# Changes to a minibinder for a Streptomycetaceae SH3b domain-containing protein

The target is an SH3b domain-containing protein from Streptomycetaceae.

Target sequence: MRSLIHKAATATAVAALSIGGVTAMSSPAAAAVGAGSCTRNMADYTAWTDTTVHLRSGPSTGYTSLGLLSTDTKVTVMCWRSTTWAYVKVRSGANVGKTGWVSTSYLAVQMNLS

Starting binder sequence: DKLEKEKEVFFLIIDLAKEPDEKLKKKLKKTLKELGYKDITDKDIDKALDELSKPGYGEDQYLILDVLRERVKKVKNEKDIRRVFKRRIKYNK

Here is the predicted structure of the unmutated complex.
């Protein structure tokens, strides 16, 4: 699987640095994991947490929690690692504006039939 | 019986988002009517299907739908369906 660079609007630009623009420096001991760890790409989509969950600095429960997202927190999902972790930007609640990782098991999508 | 019909609605919507099928669409409308939803039109259904079919490119196409389908299979009560799909259907008053 290969991420399309043309989703580059994703901003994360990831590649390391590549693009320079890196505004945060990672140290080896505390490196935050960015979109470059994603293995699955899709168009960005909106989801909501279905319970209180950690927003984590990387795609596993072993990574540091950046905060708790209460139930019904709105996020934009930008990509996934495997099918189990979503790289998201928080759009509502106390953690609005943060980016990080949430387990896909706790993300719901909206379906409207009206 | 009500739970199983609610799950069937979600299975039909997921399947229709992957591939149009007039027989399944008719079954979806029938099932919605049996559940008491009123005034659900083809336009309403088509809009919901379009929104659900957007994610993914190439090999990732429909990956979100596959994950959602598996979660719906595991639902044991109506409350748990709401944990998979937020804000689903508006009833007429």
């Amino acid at each position: 699987m290969r991420s399309l660079i043309h989703k580059a609007a994703t901003a994360t630009a990831v590649a390391a640095l590549s693009i320079g623009g890196v505004t945060a420096m990672s140290s080896p001991a505390a490196a935050a994991v960015g979109a470059g760890s994603c293995t699955r790409n899709m168009a960005d989509y909106t989801a909501w947490t279905d319970t209180t969950v950690h927003l984590r600095s990387g795609p596993s429960t072993g990574y540091t929690s950046l905060g708790l997202l209460s139930t019904d927190t709105k996020v934009t999902v930008m990509c996934w690692r495997s099918t189990t972790w979503a790289y998201v930007k928080v759009r509502s609640g106390a953690n609005v504006g943060k980016t990080g990782w949430v387990s896909t098991s706790y993300l719901a999508v909206q379906m409207n039939l009206s | 019986d009500k739970l199983e019909k609610e799950k069937e609605v979600f299975f039909l919507i997921i399947d229709l988002a992957k591939e149009p099928d007039e027989k399944l669409k008719k079954k979806l409308k029938k099932t919605l009517k049996e559940l008491g939803y009123k005034d659900i039109t083809d336009k309403d259904i088509d809009k919901a299907l379009d929104e659900l079919s957007k994610p993914g490119y190439g090999e990732d196409q429909y990956l979100i739908l596959d994950v959602l389908r598996e979660r719906v299979k595991k639902v044991k009560n109506e409350k748990d369906i709401r944990r998979v799909f937020k804000r689903r259907i508006k009833y007429n008053k």

All structures and outcomes here are predictions from a model, and none has been checked by experiment.

1. With the starting binder as the reference, what happens on changing I to V at position 45, A to G at 48 and F to Y at 85? Prediction: The mutant is expected to be severely damaged, with no reliable binding pose. In the reference, binder A48 rests on target L113, which binder I45 grazes, and binder F85 covers target V109 and M111. Trimming the helix side chains or adding a hydroxyl to this nonpolar patch could each be responsible.

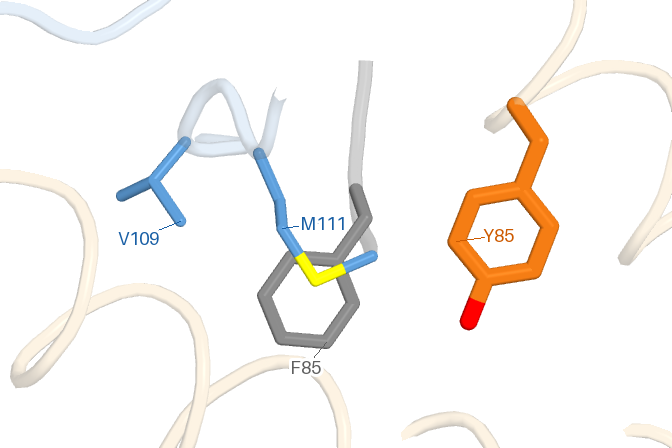
F to Y at position 85, overlaid on the reference pose near target V109 and M111, with the old side chain gray, the new one orange and target residues blue. Throughout, dashed lines are the polar contacts of just the one model drawn; the description keeps to bonds found in a majority of the models.

2. How does the binder respond to D to E at position 60, V to A at 84 and F to V at 85? Prediction: These changes are predicted to be very harmful, leaving no convincing complex. Binder D60 normally forms a salt bridge with target R40, while binder V84 and F85 meet target V109 through backbone and side chain respectively. A longer acid may misplace the charge, and smaller hydrophobic residues may leave gaps.

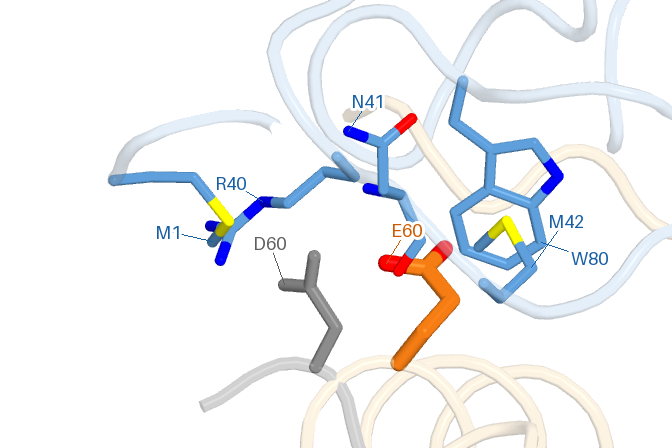
D to E at position 60, overlaid on the reference pose near target R40, N41 and M42.

3. What follows from D to A at position 44, L to M at 63 and R to K at 88? Prediction: The combination is predicted to be advantageous and becomes the reference. Binder M63, in the fourth helix, keeps leucine's contacts with target R40, W80 and T83. Binder K88 retains the strand's backbone hydrogen bonds to target M111 and L113 and adds contact with N112. Binder A44 only brushes target S114, where aspartate sat more closely. No single change can be credited.

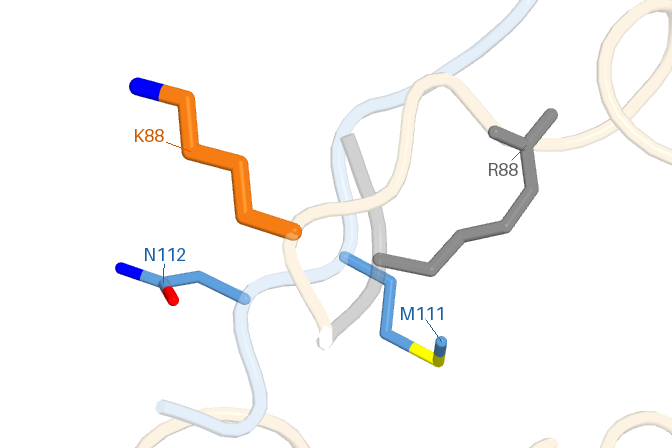
R to K at position 88, with target M111 and N112.

4. What does V to M at position 84 do alone? Prediction: It is predicted to be highly damaging, and the binder can no longer be placed reliably. Binder V84 bonds to target V109 through its backbone, so that contact does not directly explain the loss. Perhaps a side chain branched close to the backbone helps shape the entry into the binder's strand.

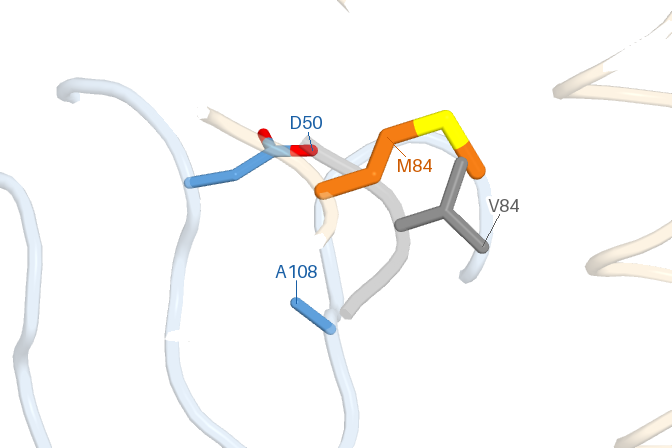
V to M at position 84, with target D50 and A108.

5. What is the effect of V to Y at position 67, R to T at 83 and K to A at 88? Prediction: Severe harm is predicted, with no dependable pose. Tyrosine may be too large where binder V67 meets target W80. The other changes shorten binder side chains that lie against target D50 and N112, so they could also contribute.

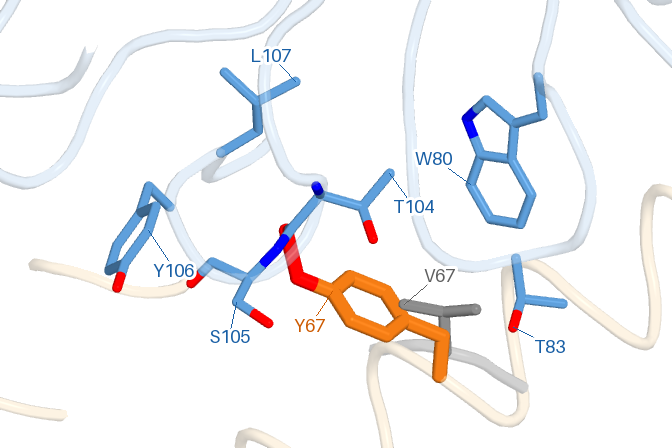
V to Y at position 67, with target W80, T83 and T104 to L107.

6. How does P to I at position 55 fare? Prediction: It is predicted to be tolerated, without clear benefit, so the reference stays. Binder P55, in a loop, hardly reaches target A43, whereas isoleucine settles against target Y45 and V109. New hydrogen bonds appear elsewhere, but binder L68 leaves target V109 and binder R71 loses its salt bridge to target D50. Gains and losses may cancel.

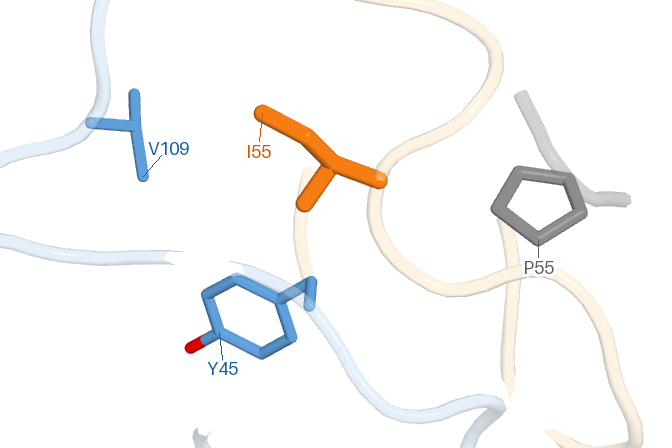
P to I at position 55 near target Y45 and V109, with the old binder overlaid on the new pose.

7. What about R to Y at position 87? Prediction: This change is predicted to be helpful and is carried forward. Both residues contact target M111 from the binder's strand, but an aromatic ring plausibly suits methionine better than a charged side chain does. Binder K88 gains a hydrogen bond to target N112, and binder R71 gains one to target T104. The salt bridge with target D50 passes from binder R71 to R83.

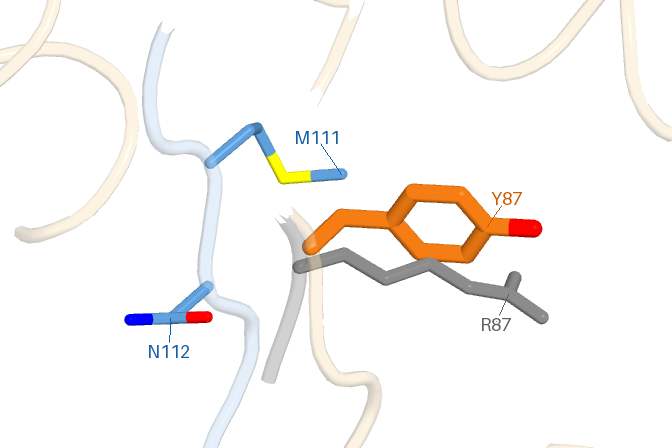
R to Y at position 87, with target M111 and N112.

8. What comes of F to Y at position 10? Prediction: The change is predicted to be harmful. The ring, on the binder's first helix, still touches target M111, but binder K86 loses its backbone bond to that residue and binder Y87 shifts to target Q110. The added hydroxyl may disturb the nonpolar packing around the methionine.

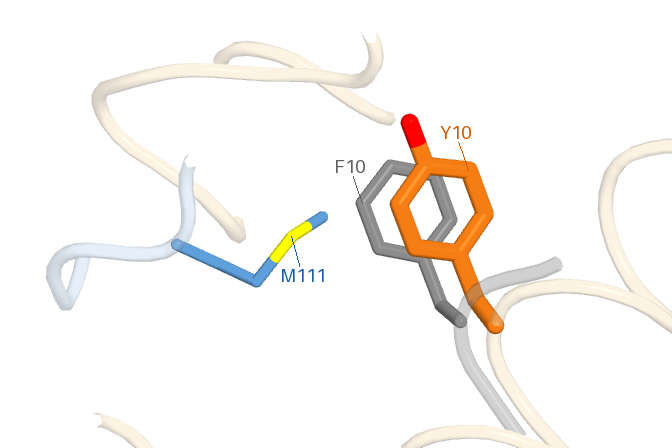
F to Y at position 10, with target M111.

9. How does A to Y at position 44 affect the design? Prediction: It is predicted to be strongly damaging, and no credible pose remains. Binder A44, in the third helix, sits against target S114. Both aspartate and alanine fit here, suggesting that the ring is simply too bulky.

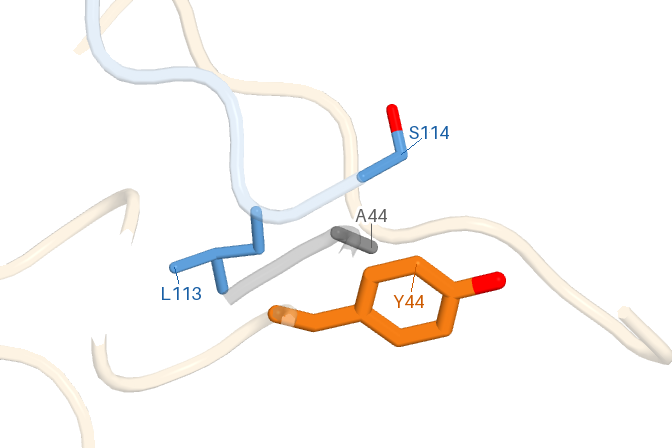
A to Y at position 44, with target L113 and S114.

10. What happens with I to W at position 89? Prediction: A damaging effect is predicted. Isoleucine on the binder's strand contacts target L113, and tryptophan reaches M111 as well. However, binder F85 loses target M111 and binder K88 loses its hydrogen bond to target N112. The large ring may win its extra contact by displacing its neighbours.

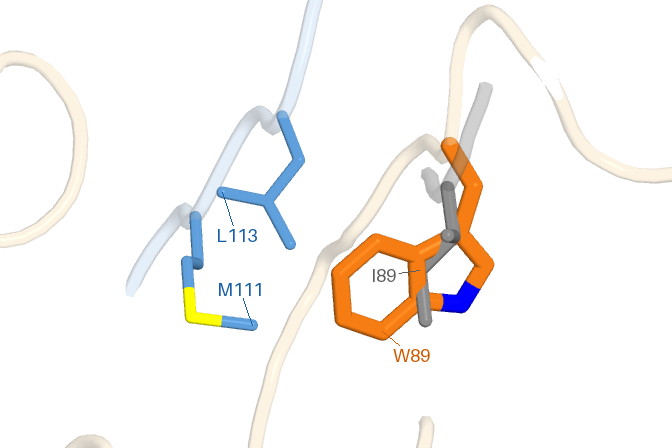
I to W at position 89, with target M111 and L113.

11. How does a mutant with F to V at position 10, L to F at 52 and V to I at 67 compare? Prediction: The set is predicted to be very harmful. Binder V10 no longer reaches target M111, while binder F52 engages target V109 and M111. Binder I67 keeps valine's contacts with target W80 and T83. The binder's strand loses hydrogen bonds to target N112 and L113, suggesting that the redistributed bulk upsets strand pairing.

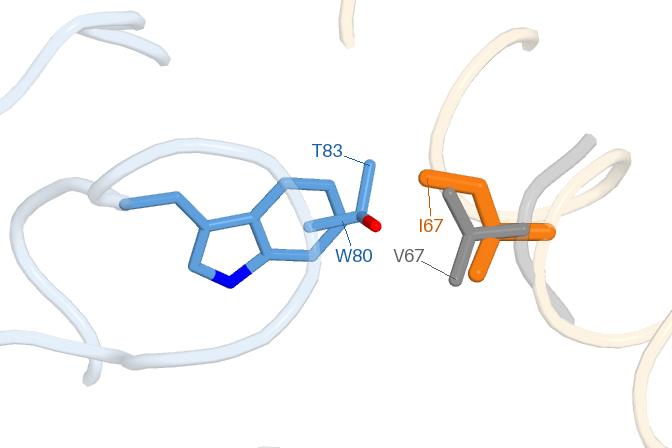
V to I at position 67, with target W80 and T83.

12. What results from F to L at position 10, V to S at 67 and L to G at 68? Prediction: Heavy damage is predicted, with no trustworthy complex. In the reference these binder residues cover target M111, W80 and V109 respectively. Every change removes nonpolar surface, and glycine may also loosen the fourth helix.

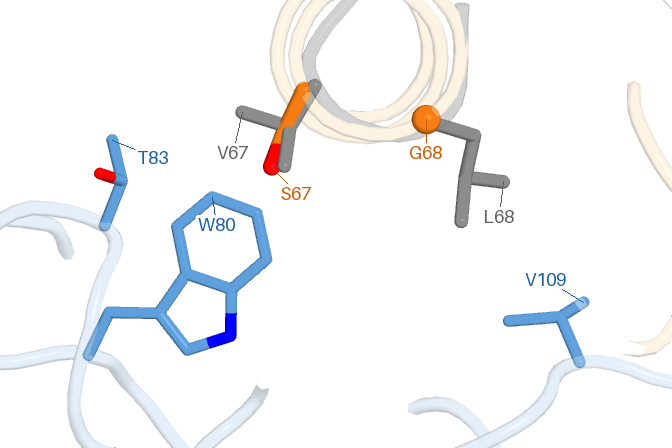
V to S at position 67 and L to G at 68, overlaid on the reference pose near target W80, T83 and V109.

13. What about A to I at position 48, F to V at 85 and K to L at 88? Prediction: Together they are predicted to be severely harmful, leaving the pose uncertain. Isoleucine may crowd target L113 where alanine fitted, and valine may fall short of target M111. Binder K88 bonds through its backbone, which leucine could in principle also do.

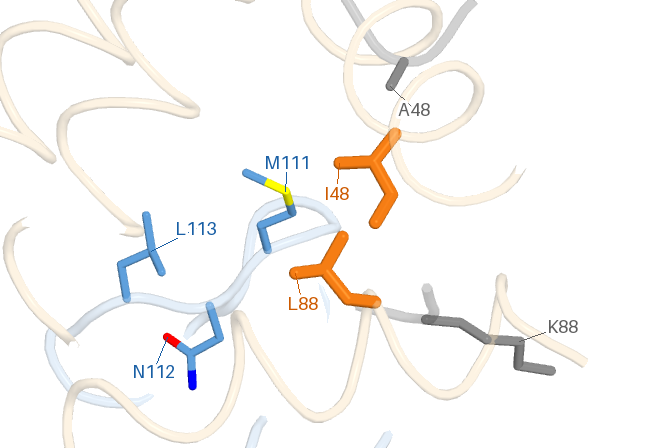
K to L at position 88 and A to I at 48, with target M111, N112 and L113.

14. What do F to R at position 10, A to V at 48 and Y to F at 57 produce? Prediction: They are predicted to be highly damaging, and no reliable pose emerges. Arginine brings a charge toward nonpolar target M111, valine adds bulk beside target L113, and the ring against target A43 loses its hydroxyl. The first two seem the likelier causes, though neither is isolated.

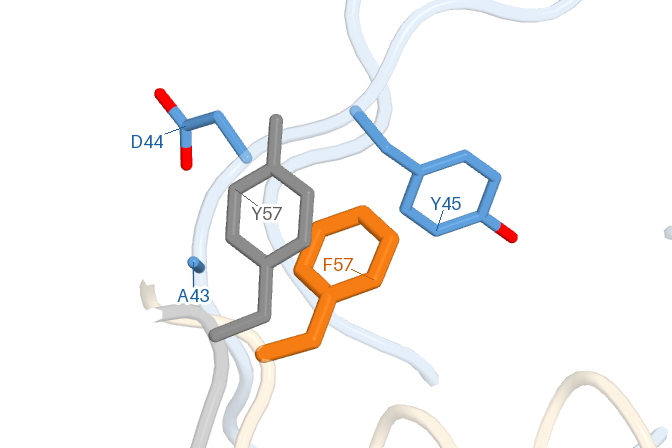
Y to F at position 57, with target A43, D44 and Y45.

15. How do P to I at position 55, Y to K at 57 and I to V at 64 act together? Prediction: They are predicted to be advantageous, and this mutant becomes the reference. Binder I55 adds contact with target Y45 and V109. Binder K57 forms a backbone hydrogen bond with target A43, where tyrosine merely rested, and binder V64 still fits against target M42, Y45 and W80. Since I55 alone was neutral in an earlier reference, the benefit may depend on its companions.

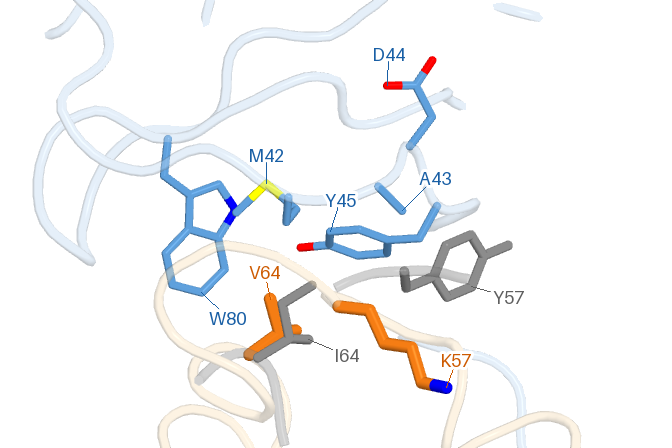
I to V at position 64 and Y to K at 57, with target M42, A43, Y45 and W80.

16. What follows from K to S at position 38, V to P at 64 and V to I at 84? Prediction: The trio is predicted to be harmful. Binder position 38 makes no lasting target contact, and P64 and I84 keep their predecessors' partners, but binder I13 loses target M111. The contacts explain little, though proline may strain the fourth helix.

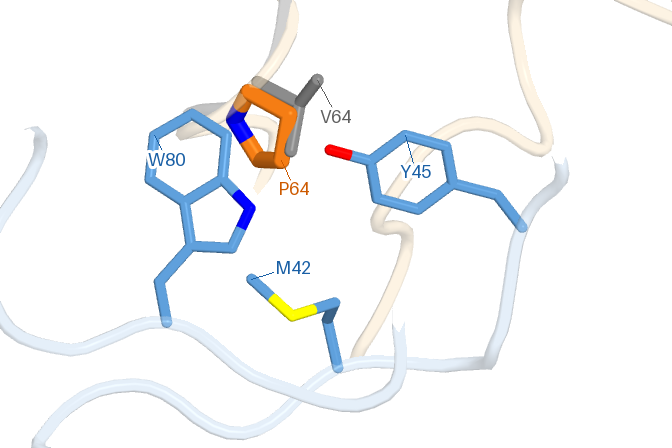
V to P at position 64, with target M42, Y45 and W80.

17. What is the effect of Y to G at position 62, V to A at 75 and V to I at 84? Prediction: Damage is predicted. Binder loop positions 62 and 75 have no stable target contact, and I84 keeps the backbone bond to target V109. Binder D60 gains bonds to target N41, but binder L68 and R71 let go of target V109 and L107 respectively. The smaller loop residues may support the intervening helix less well.

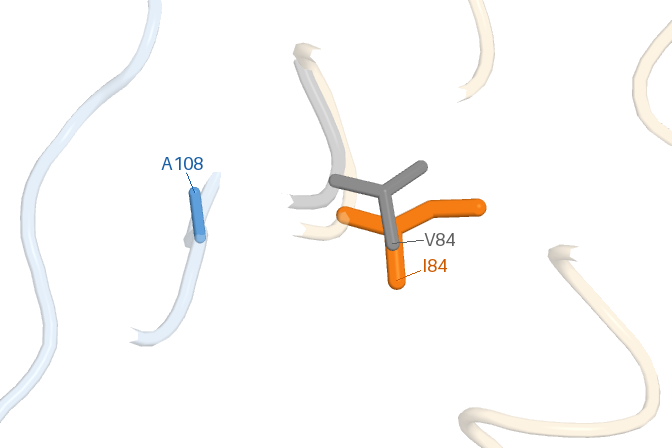
V to I at position 84, with target A108.

18. How does the binder fare with Y to G at position 62, V to P at 64 and V to I at 84? Prediction: This combination is predicted to be very damaging. Binder P64 touches target M42 and W80 but loses Y45, while binder I84 keeps its backbone bond and D60 again gains bonds to target N41. Glycine and proline so close together may unsettle the start of the fourth helix, which would explain the greater harm than in the previous two mutants.

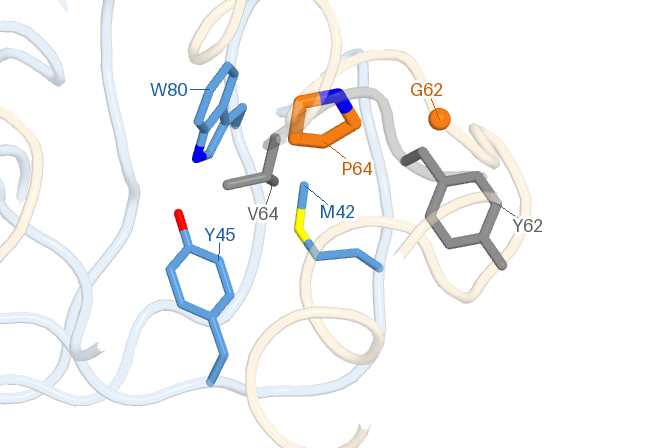
V to P at position 64 and Y to G at 62, with target M42, Y45 and W80.

19. What does Q to D at position 61 do? Prediction: It is predicted to be harmless but no real improvement, so the reference stands. Neither residue makes steady contact from this binder loop, and the new negative charge forms no salt bridge with target R40.

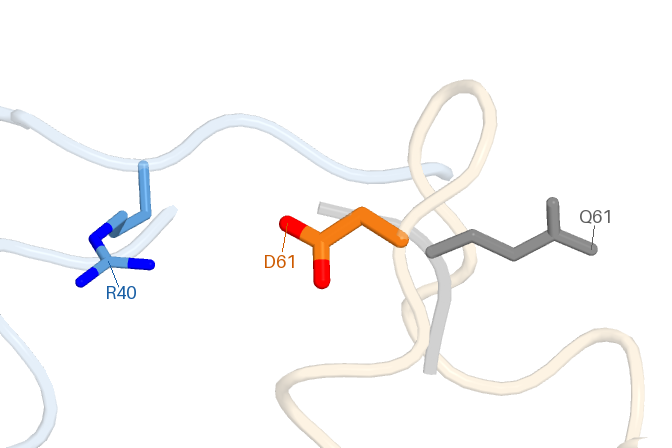
Q to D at position 61, with target R40.

The best design is mutant 15, predicted to be far better than the start, with a confidently modelled interface. It carries A44, M63 and K88 from mutant 3, Y87 from mutant 7, and its own I55, K57 and V64.

Final binder sequence: DKLEKEKEVFFLIIDLAKEPDEKLKKKLKKTLKELGYKDITDKAIDKALDELSKIGKGEDQYMVLDVLRERVKKVKNEKDIRRVFKYKIKYNK

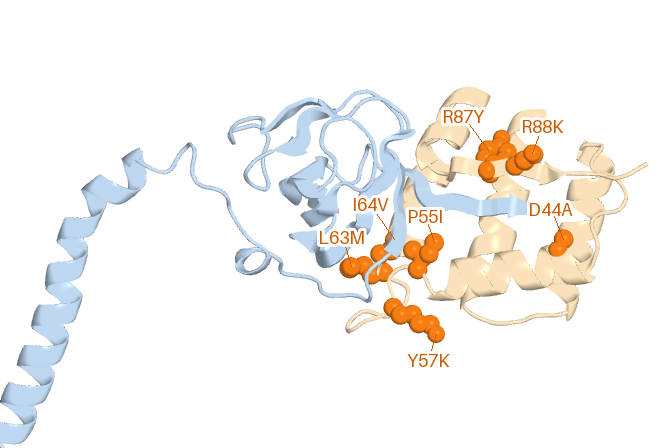
The final complex, with the target pale blue, the binder pale orange and side chains that differ from the start as orange spheres.

The predictions favor a binder whose residues 84 to 90 pair backbone to backbone with target V109, M111 and L113, surrounded by well-fitted nonpolar side chains. Binder F10, I13, F85 and Y87 give target M111 a largely aromatic setting, while binder L32, I40, A48 and I89 cover target L113. A second patch, around target M42, Y45 and W80, suits moderately sized hydrophobic residues at binder positions 55, 63, 64 and 67. Binder D60, R83 and K86 supply opposite charges to target R40, D50 and D72, and binder R71 bonds to the target's backbone.

The predictions argue against tyrosine at binder positions 10 and 44, methionine at 84 and tryptophan at 89. Less certainly, because these changes came in groups, they disfavor replacing binder A48, V67 or F85, or putting glycine or proline in or beside the fourth helix. Extra contacts appear worthwhile only when the existing packing and strand pairing survive.